# Exploring a minibinder for molybdopterin adenylyltransferase

The target is molybdopterin adenylyltransferase.

Target sequence: MCDIMSDATSNTQTNAPTPTDSHRRHAQQGYTIEVATISTSRYQEHGSVQAPEDADDVSGAIIVDALRESGHTIRYTLLPDDLDMIQHWFAKAMDGDAIVTTGGTGLSPGDITIEAIRPLLGKEMPGFGEIFRLKSIDEIGYAAMLTRAIAGVARGRAVFCMPGSPNAVRLGIKIIAPEIGHVIEHARGRV

Starting binder sequence: DRNERDARAILRELMDPGDPDFENAAWLFEVLFDSARRDGIDDREILRRKARSSFDLYFADRR

Predicted starting complex, target first:
């Protein structure tokens, strides 16, 4: 007779919030999400800031608020359209569970977010960009063909990059927020 | 592999292996060296200069 009795007796209690509340919290498990806004003009005006409010960043606030409401911990960064700064930030952001960027995805020569991040993905998830453009048609018609958005995984982290306008991020977060935990778990081989 | 070895060797010239950022930086340079080599840039000194230039920008403000 020994320590087995104390282990066995500790397993008889129920751990129960209501099933609905418990299921949702477990399904949406709180993650640490690194959010970056890429905007040269904002960076030149405000420098490094730790919250979207400090840079008048409406799009950044939409993302941060939606992901925080889903139960995640958010780290916000403001970056210019600079290849080295984006890639070094991305490497440090591997301390978190996921990466979400807004801005720098257009077709101008200065738009380099996708060029900076796509080479760092271990697997690309082309369905994100496809769904993003499909849903964009309802608002902007065939101009959606100009829209660049990518997603994928890197070192067990989910990665999403989308355009910088408030309307684009409202659309993107509707897609991202419900699925980001599932993508993280797939990236880590847990599903 | 070769990219991992080269990235770590070059990075040790730039930062302490005990730095908490060392593993993330090593991963970044490994990926970038792989990409560069697939584009035909396989000169180790060219790769070192690219890494050093990027590293100097990253650490310019840490005094």

Every structure and binding effect described here is a computational prediction, not a measurement.

## Round 1: L to R at position 32, S to L at 35, K to E at 50

Consider these substitutions in the starting binder. Do they raise, lower, or preserve binding to the target?

Prediction: They raise it.

Binder L32 only grazes the target, whereas R32 forms a salt bridge with target D84 and a hydrogen bond with target Q87. Binder L35 adds nonpolar packing against target P119, while position 50 makes no lasting contact either way. Both R32 and L35 plausibly help. This variant becomes the parent, the design on which further substitutions are made.

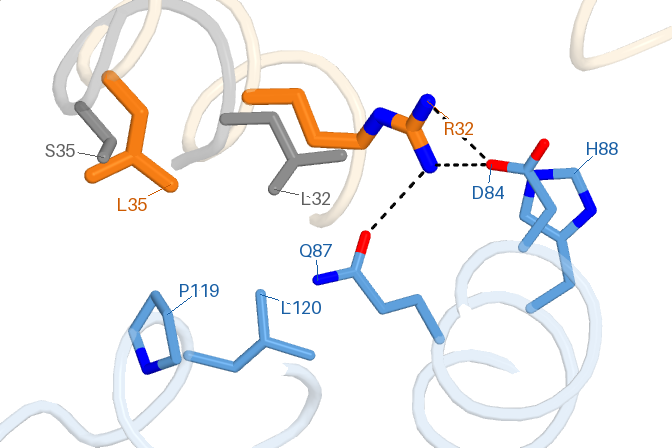
L to R at position 32 and S to L at 35 (old gray, new orange), with target D84, Q87 and P119 (blue). The close-ups each come from a single predicted structure, whose polar contacts are dashed; some don't hold up in repeat predictions, and the text doesn't count them.

## Round 2: D to G at position 21, L to V at 28, Y to F at 58

Do these substitutions disrupt the binder's association with the target?

Prediction: Yes, association is severely disrupted.

Binder G21 loses the salt bridge to target K92, and the shorter V28 no longer reaches target H88 or L120. Binder N24 also loses hydrogen bonds to target A91 and D95. F58 packs more broadly than the tyrosine, apparently without compensating. The parent stays.

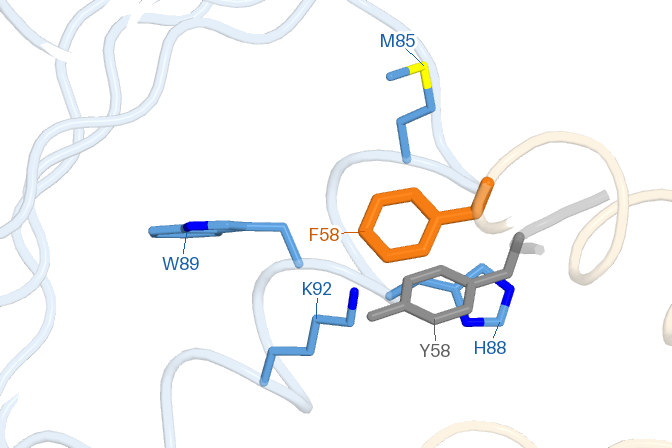
Y to F at position 58, with target M85, H88, W89 and K92.

## Round 3: A to L at position 25, L to F at 47

Could you say whether the binder attaches better after these substitutions?

Prediction: Yes, it attaches better.

Binder L25 now brushes target H88, position 47 still has no steady target contact, and binder L57 gains packing against target M85. These small changes do not clearly explain the gain. The variant becomes the parent.

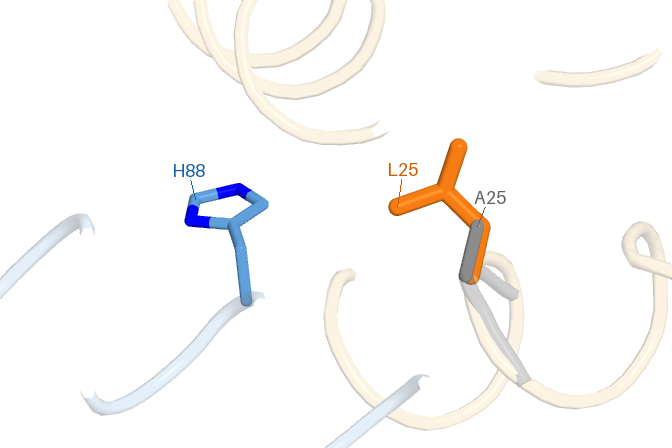
A to L at position 25, with target H88.

## Round 4: W to F at position 27, Y to W at 58

Does the binder bind the target better with F27 and W58?

Prediction: No, worse.

Binder W27 lies against target F90, A91, M94, L120 and R155, a largely nonpolar patch, and the smaller phenylalanine misses A91. Binder W58 keeps the tyrosine's packing but loses a backbone hydrogen bond to target K92. Either loss could matter, and the parent stays.

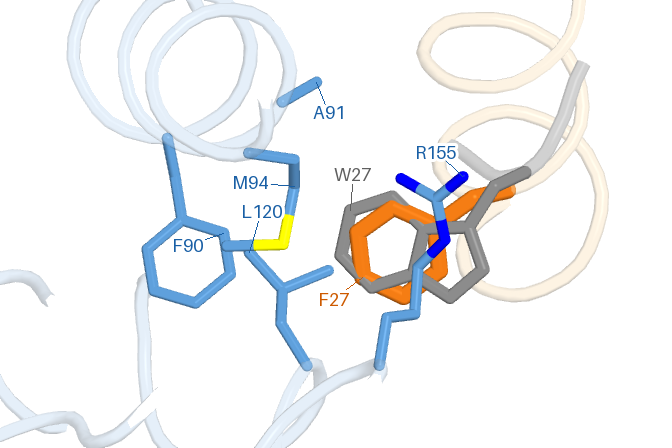
W to F at position 27, with target F90, A91, M94 and L120.

## Round 5: N to I at position 24, W to D at 27, S to K at 54

Does this variant bind more tightly than the parent does?

Prediction: No, far less tightly.

No reliable bound structure emerges, so the parent supplies the only clues. Isoleucine cannot reproduce binder N24's hydrogen bonds to target D95, R155 and the A91 backbone. Aspartate brings charge to a nonpolar patch, and lysine may crowd target H88, the hydrogen bond partner of binder S54.

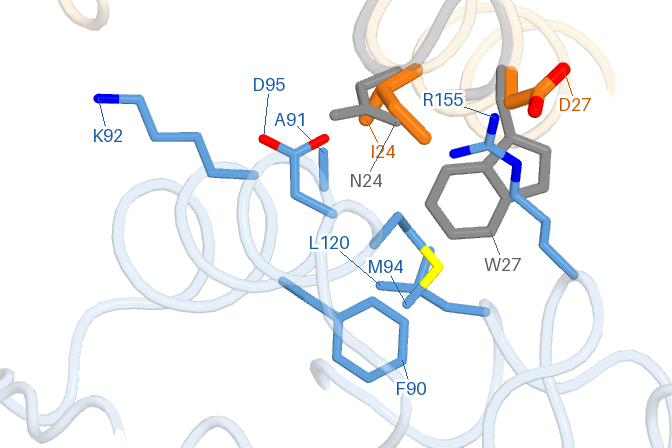
N to I at position 24 and W to D at 27, overlaid on the parent's pose, with target F90, M94, D95 and R155.

## Round 6: E to A at position 23, L to E at 57, Y to F at 58

Consider a binder carrying A23, E57 and F58. Is binding raised, lowered, or preserved?

Prediction: It is lowered.

Binder L57 rests on target D84, M85 and H88. Glutamate keeps only the D84 contact and puts negative charge near target D82 and D84, probably causing repulsion. Binder F58 retains only packing with target K92, while position 23 remains marginal.

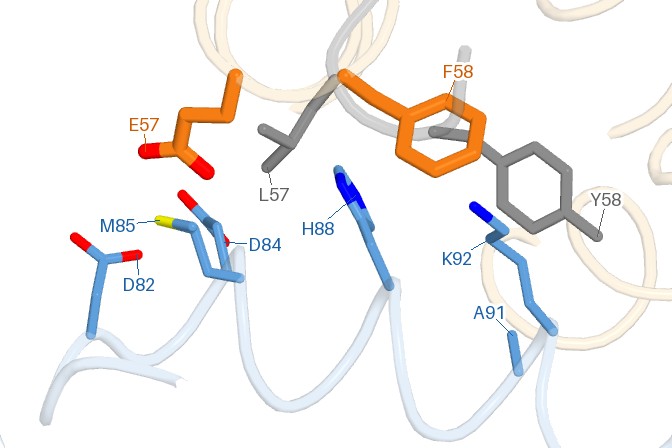
L to E at position 57 and Y to F at 58, with target D82, D84, H88 and K92.

## Round 7: N to S at position 24, R to L at 32, S to V at 54

Do these substitutions disrupt association with the target?

Prediction: Yes, it is greatly disrupted.

The binder cannot be placed with confidence. Each substitution replaces a hydrogen-bonding side chain, and leucine cannot keep the salt bridge to target D84, so lost polar pairing is a likely cause.

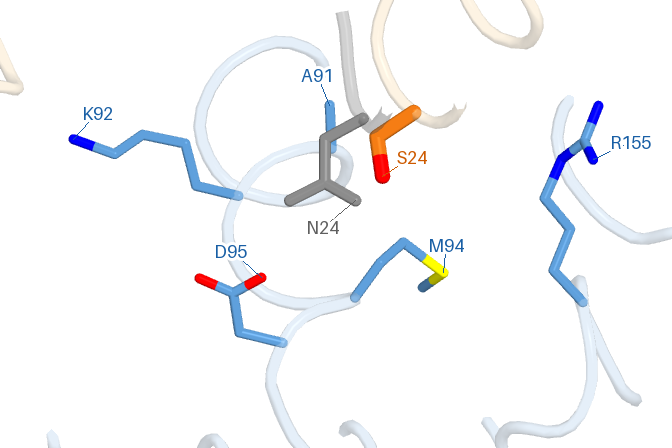
N to S at position 24, with target A91, D95 and R155.

## Round 8: L to Y at position 28, V to R at 31, L to I at 57

Can you tell whether the binder now attaches better than before?

Prediction: No, it attaches less well.

Binder Y28 adds a hydrogen bond to target Q87, and R31 trades packing on target L120 for hydrogen bonds to the target backbone at P119 and L121. However, binder I57 loses target M85, binder W27 loses target A91 and L120, and binder N24 loses its bond to the target backbone. The bulkier newcomers may gain contacts at their neighbors' expense.

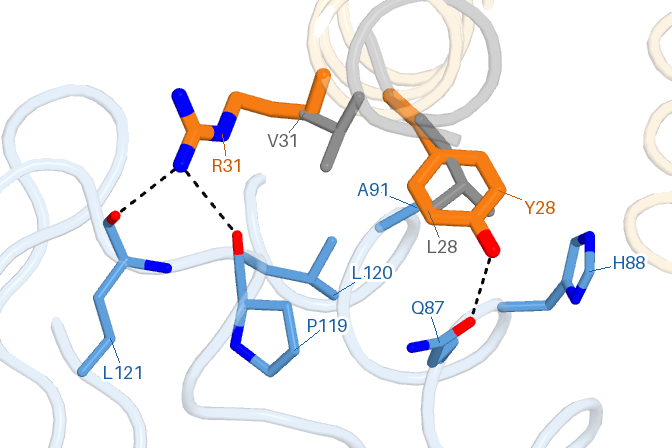
L to Y at position 28 and V to R at 31, with target Q87, P119, L120 and L121.

## Round 9: W to V at position 27, R to L at 32, S to F at 54

Does the binder bind better with V27, L32 and F54?

Prediction: No, much worse.

The bound arrangement is too uncertain to read. Valine presumably covers little of the tryptophan's patch, leucine cannot pair with the charge of target D84, and phenylalanine may be too large beside target H88.

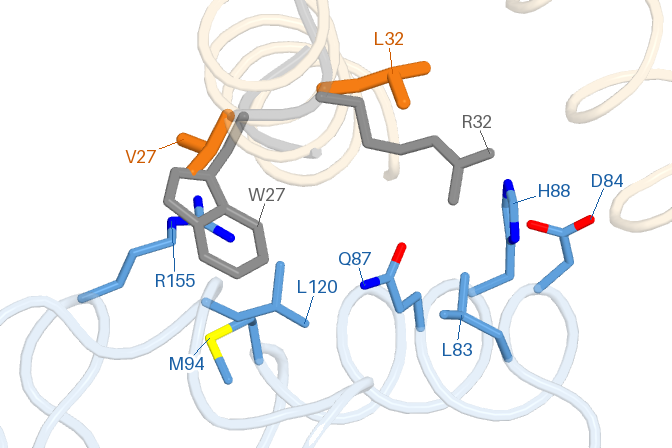
W to V at position 27 and R to L at 32, overlaid on the parent's pose, with target D84, Q87, M94 and L120.

## Round 10: E to P at position 23, N to A at 24, Y to H at 58

Does this variant hold the target more tightly than the parent does?

Prediction: No, less tightly.

Binder A24 still touches target A91 but lacks the asparagine's hydrogen bonds. Binder H58 and P23 make no lasting contact, and binder W27 loses target M94 and L120. Proline might also distort the binder's second helix.

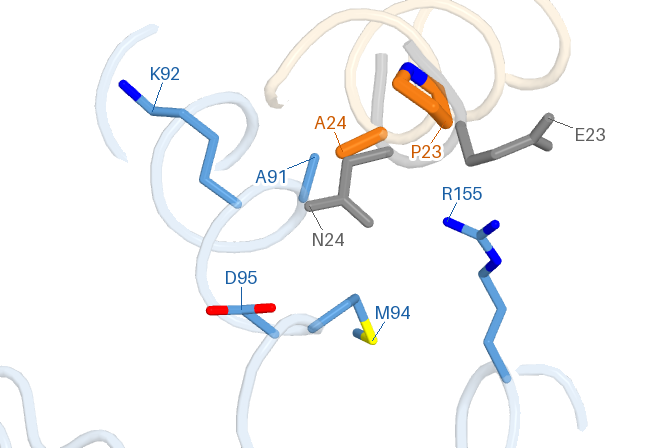
N to A at position 24 and E to P at 23, with target A91, D95 and R155.

## Round 11: N to Y at position 24, L to Q at 57

Consider this pair of substitutions. Does it raise, lower, or preserve binding?

Prediction: It lowers it sharply.

Binder Y24 packs widely and keeps a hydrogen bond to target D95, but not those to target A91 and R155. Binder Q57 gives up the leucine's packing altogether. Extra bulk at position 24 apparently cannot make up for these losses.

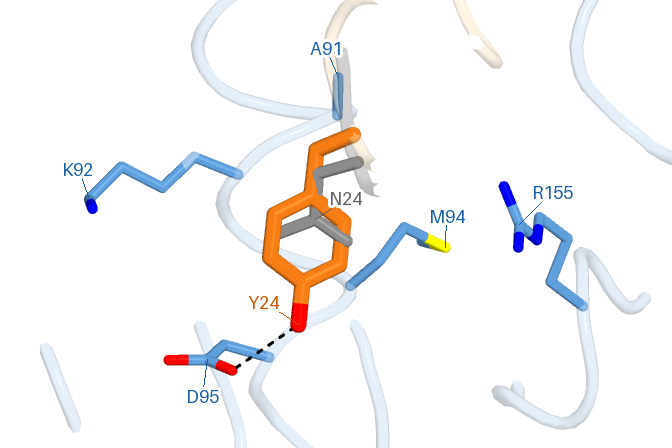
N to Y at position 24, with target A91, K92, M94 and D95.

## Round 12: N to Y at position 24, R to E at 32, L to G at 57

Do Y24, E32 and G57 disrupt the binder's association with the target?

Prediction: Yes, association is badly disrupted.

No dependable pose is found. In the parent's arrangement, binder E32 would face the like charge of target D84, while glycine would remove the leucine's packing and could loosen the binder's third helix.

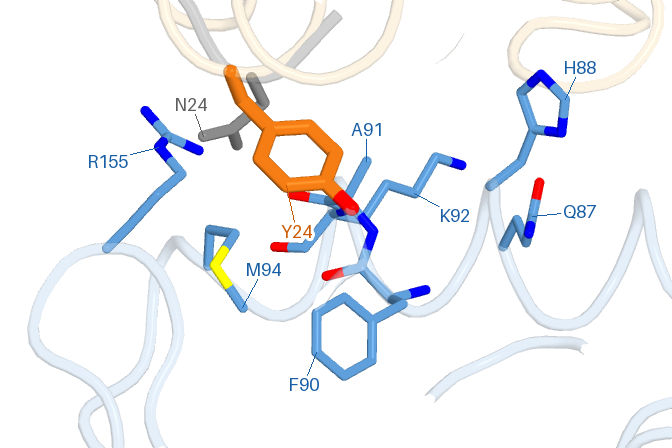
N to Y at position 24, overlaid on the parent's pose, with target A91, M94 and R155.

## Round 13: N to M at position 24, D to E at 61

Would you say the binder attaches better after these substitutions?

Prediction: No, it attaches far less well.

Binder M24 lies against target A91, M94 and R155 without hydrogen bonds, binder E61 loses a faint contact with target K92, and the pose shifts. This suggests that the asparagine helps hold the binder in register.

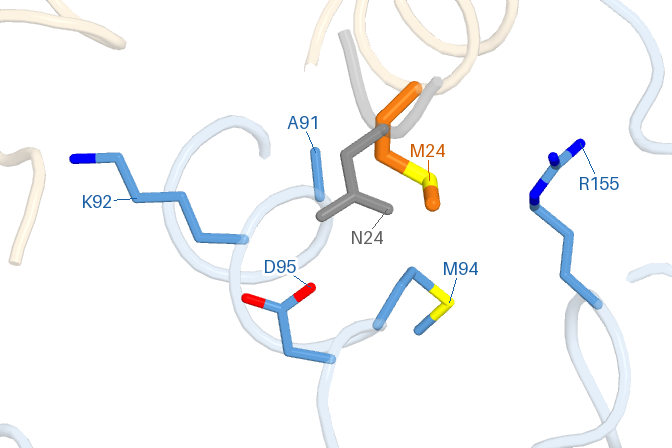
N to M at position 24, with target A91, M94, D95 and R155.

## Round 14: L to H at position 25, L to V at 28

Does the binder bind better with H25 and V28?

Prediction: No, far worse.

Binder H25 now presses against target A91, and V28 exchanges target H88 for L120. Nearby, binder N24 loses its hydrogen bonds to target D95 and R155, and binder W27 loses target A91. The damage may therefore be largely indirect.

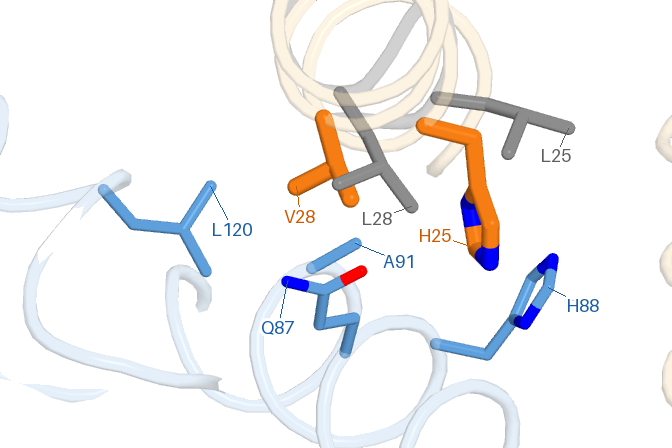
L to V at position 28 and L to H at 25, with target Q87, H88, A91 and L120.

## Round 15: F to L at position 29, I to A at 46

Does this variant bind the target more tightly than the parent does?

Prediction: Yes, far more tightly.

Neither position steadily touches the target before or after, so their contacts do not explain the gain. Smaller side chains might let the binder's helices settle together differently. The variant becomes the parent.

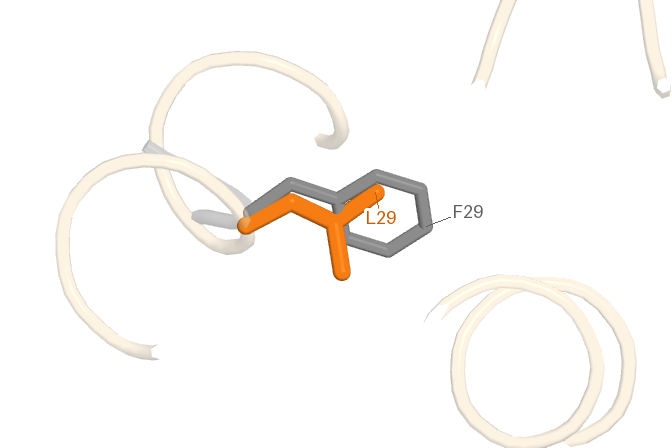
F to L at position 29, with no target residue near enough to draw.

## Round 16: S to N at position 54, Y to Q at 58

Consider a binder with N54 and Q58. Is binding raised, lowered, or preserved?

Prediction: It is lowered.

Binder N54 still hydrogen-bonds to target H88 but no longer packs against it. Binder Q58 merely skims the surface, where the tyrosine rests on target A91 and K92. The parent's salt bridge from binder D61 to target K92 also disappears. Polar side chains seem a poor exchange for the lost packing.

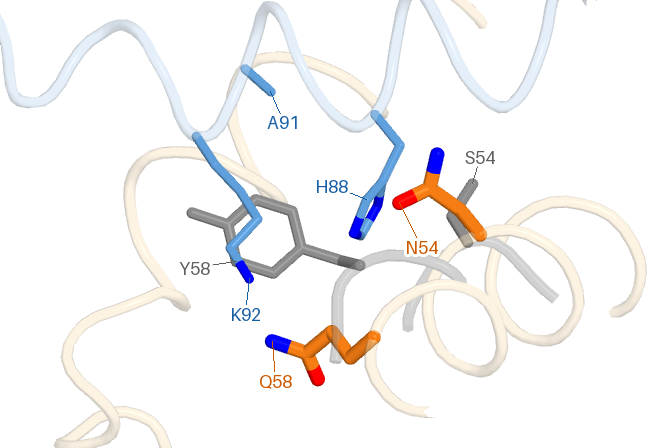
Y to Q at position 58 and S to N at 54, with target H88, A91 and K92.

## Round 17: W to F at position 27, L to F at 57, Y to W at 58

Do these aromatic substitutions disrupt association with the target?

Prediction: Yes, association is disrupted.

Binder F57 keeps the leucine's partners and W58 adds contacts, but F27 again misses target A91, and binder D61 loses its salt bridge. The result echoes round 4, though neither round separates F27 from W58.

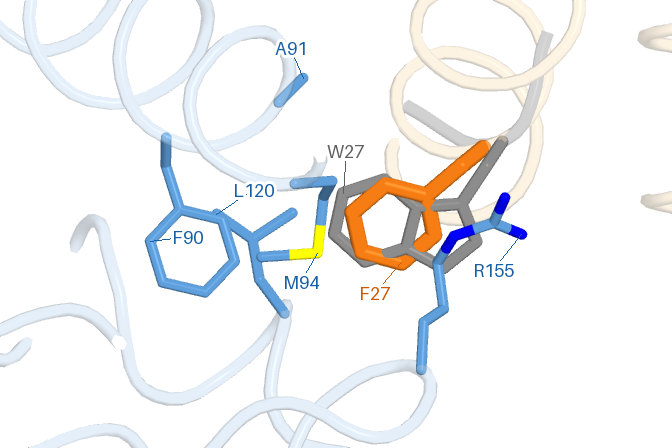
W to F at position 27, with target F90, A91, M94 and R155.

## What this target wants from a binder

The best design carries the substitutions of rounds 1, 3 and 15, and is predicted to bind far better than the starting binder.

Final sequence: DRNERDARAILRELMDPGDPDFENLAWLLEVRFDLARRDGIDDREAFRREARSSFDLYFADRR

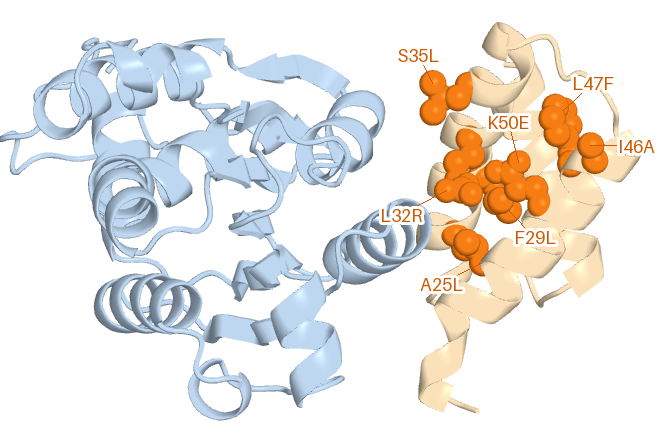
The final complex, with the target pale blue, the binder pale orange and side chains that differ from the start as orange spheres.

Substitutions always come in groups here, so each position's role is an inference. On the binder's second helix, the predictions favor N24 for hydrogen bonds to target A91, D95 and R155, and the broad ring of W27 for the patch around target F90 and M94. Aliphatic L28 rests on target Q87, H88 and A91, while binder V31 and L35 cover target L120 and P119. Positively charged R32 complements target D84 and Q87.

On the third helix, they favor small, polar S54 beside target H88, nonpolar L57 against target D84, M85 and H88, and aromatic Y58 with acidic D61 at target K92. Positions off the interface matter too, as binder L29 and A46 together show.

The predictions disfavor variants that replace binder N24 or Y58, shrink W27, resize L28, enlarge S54, remove the positive charge of R32, or bring acidic side chains near target D84. Added contacts seem to offer little when they displace established ones.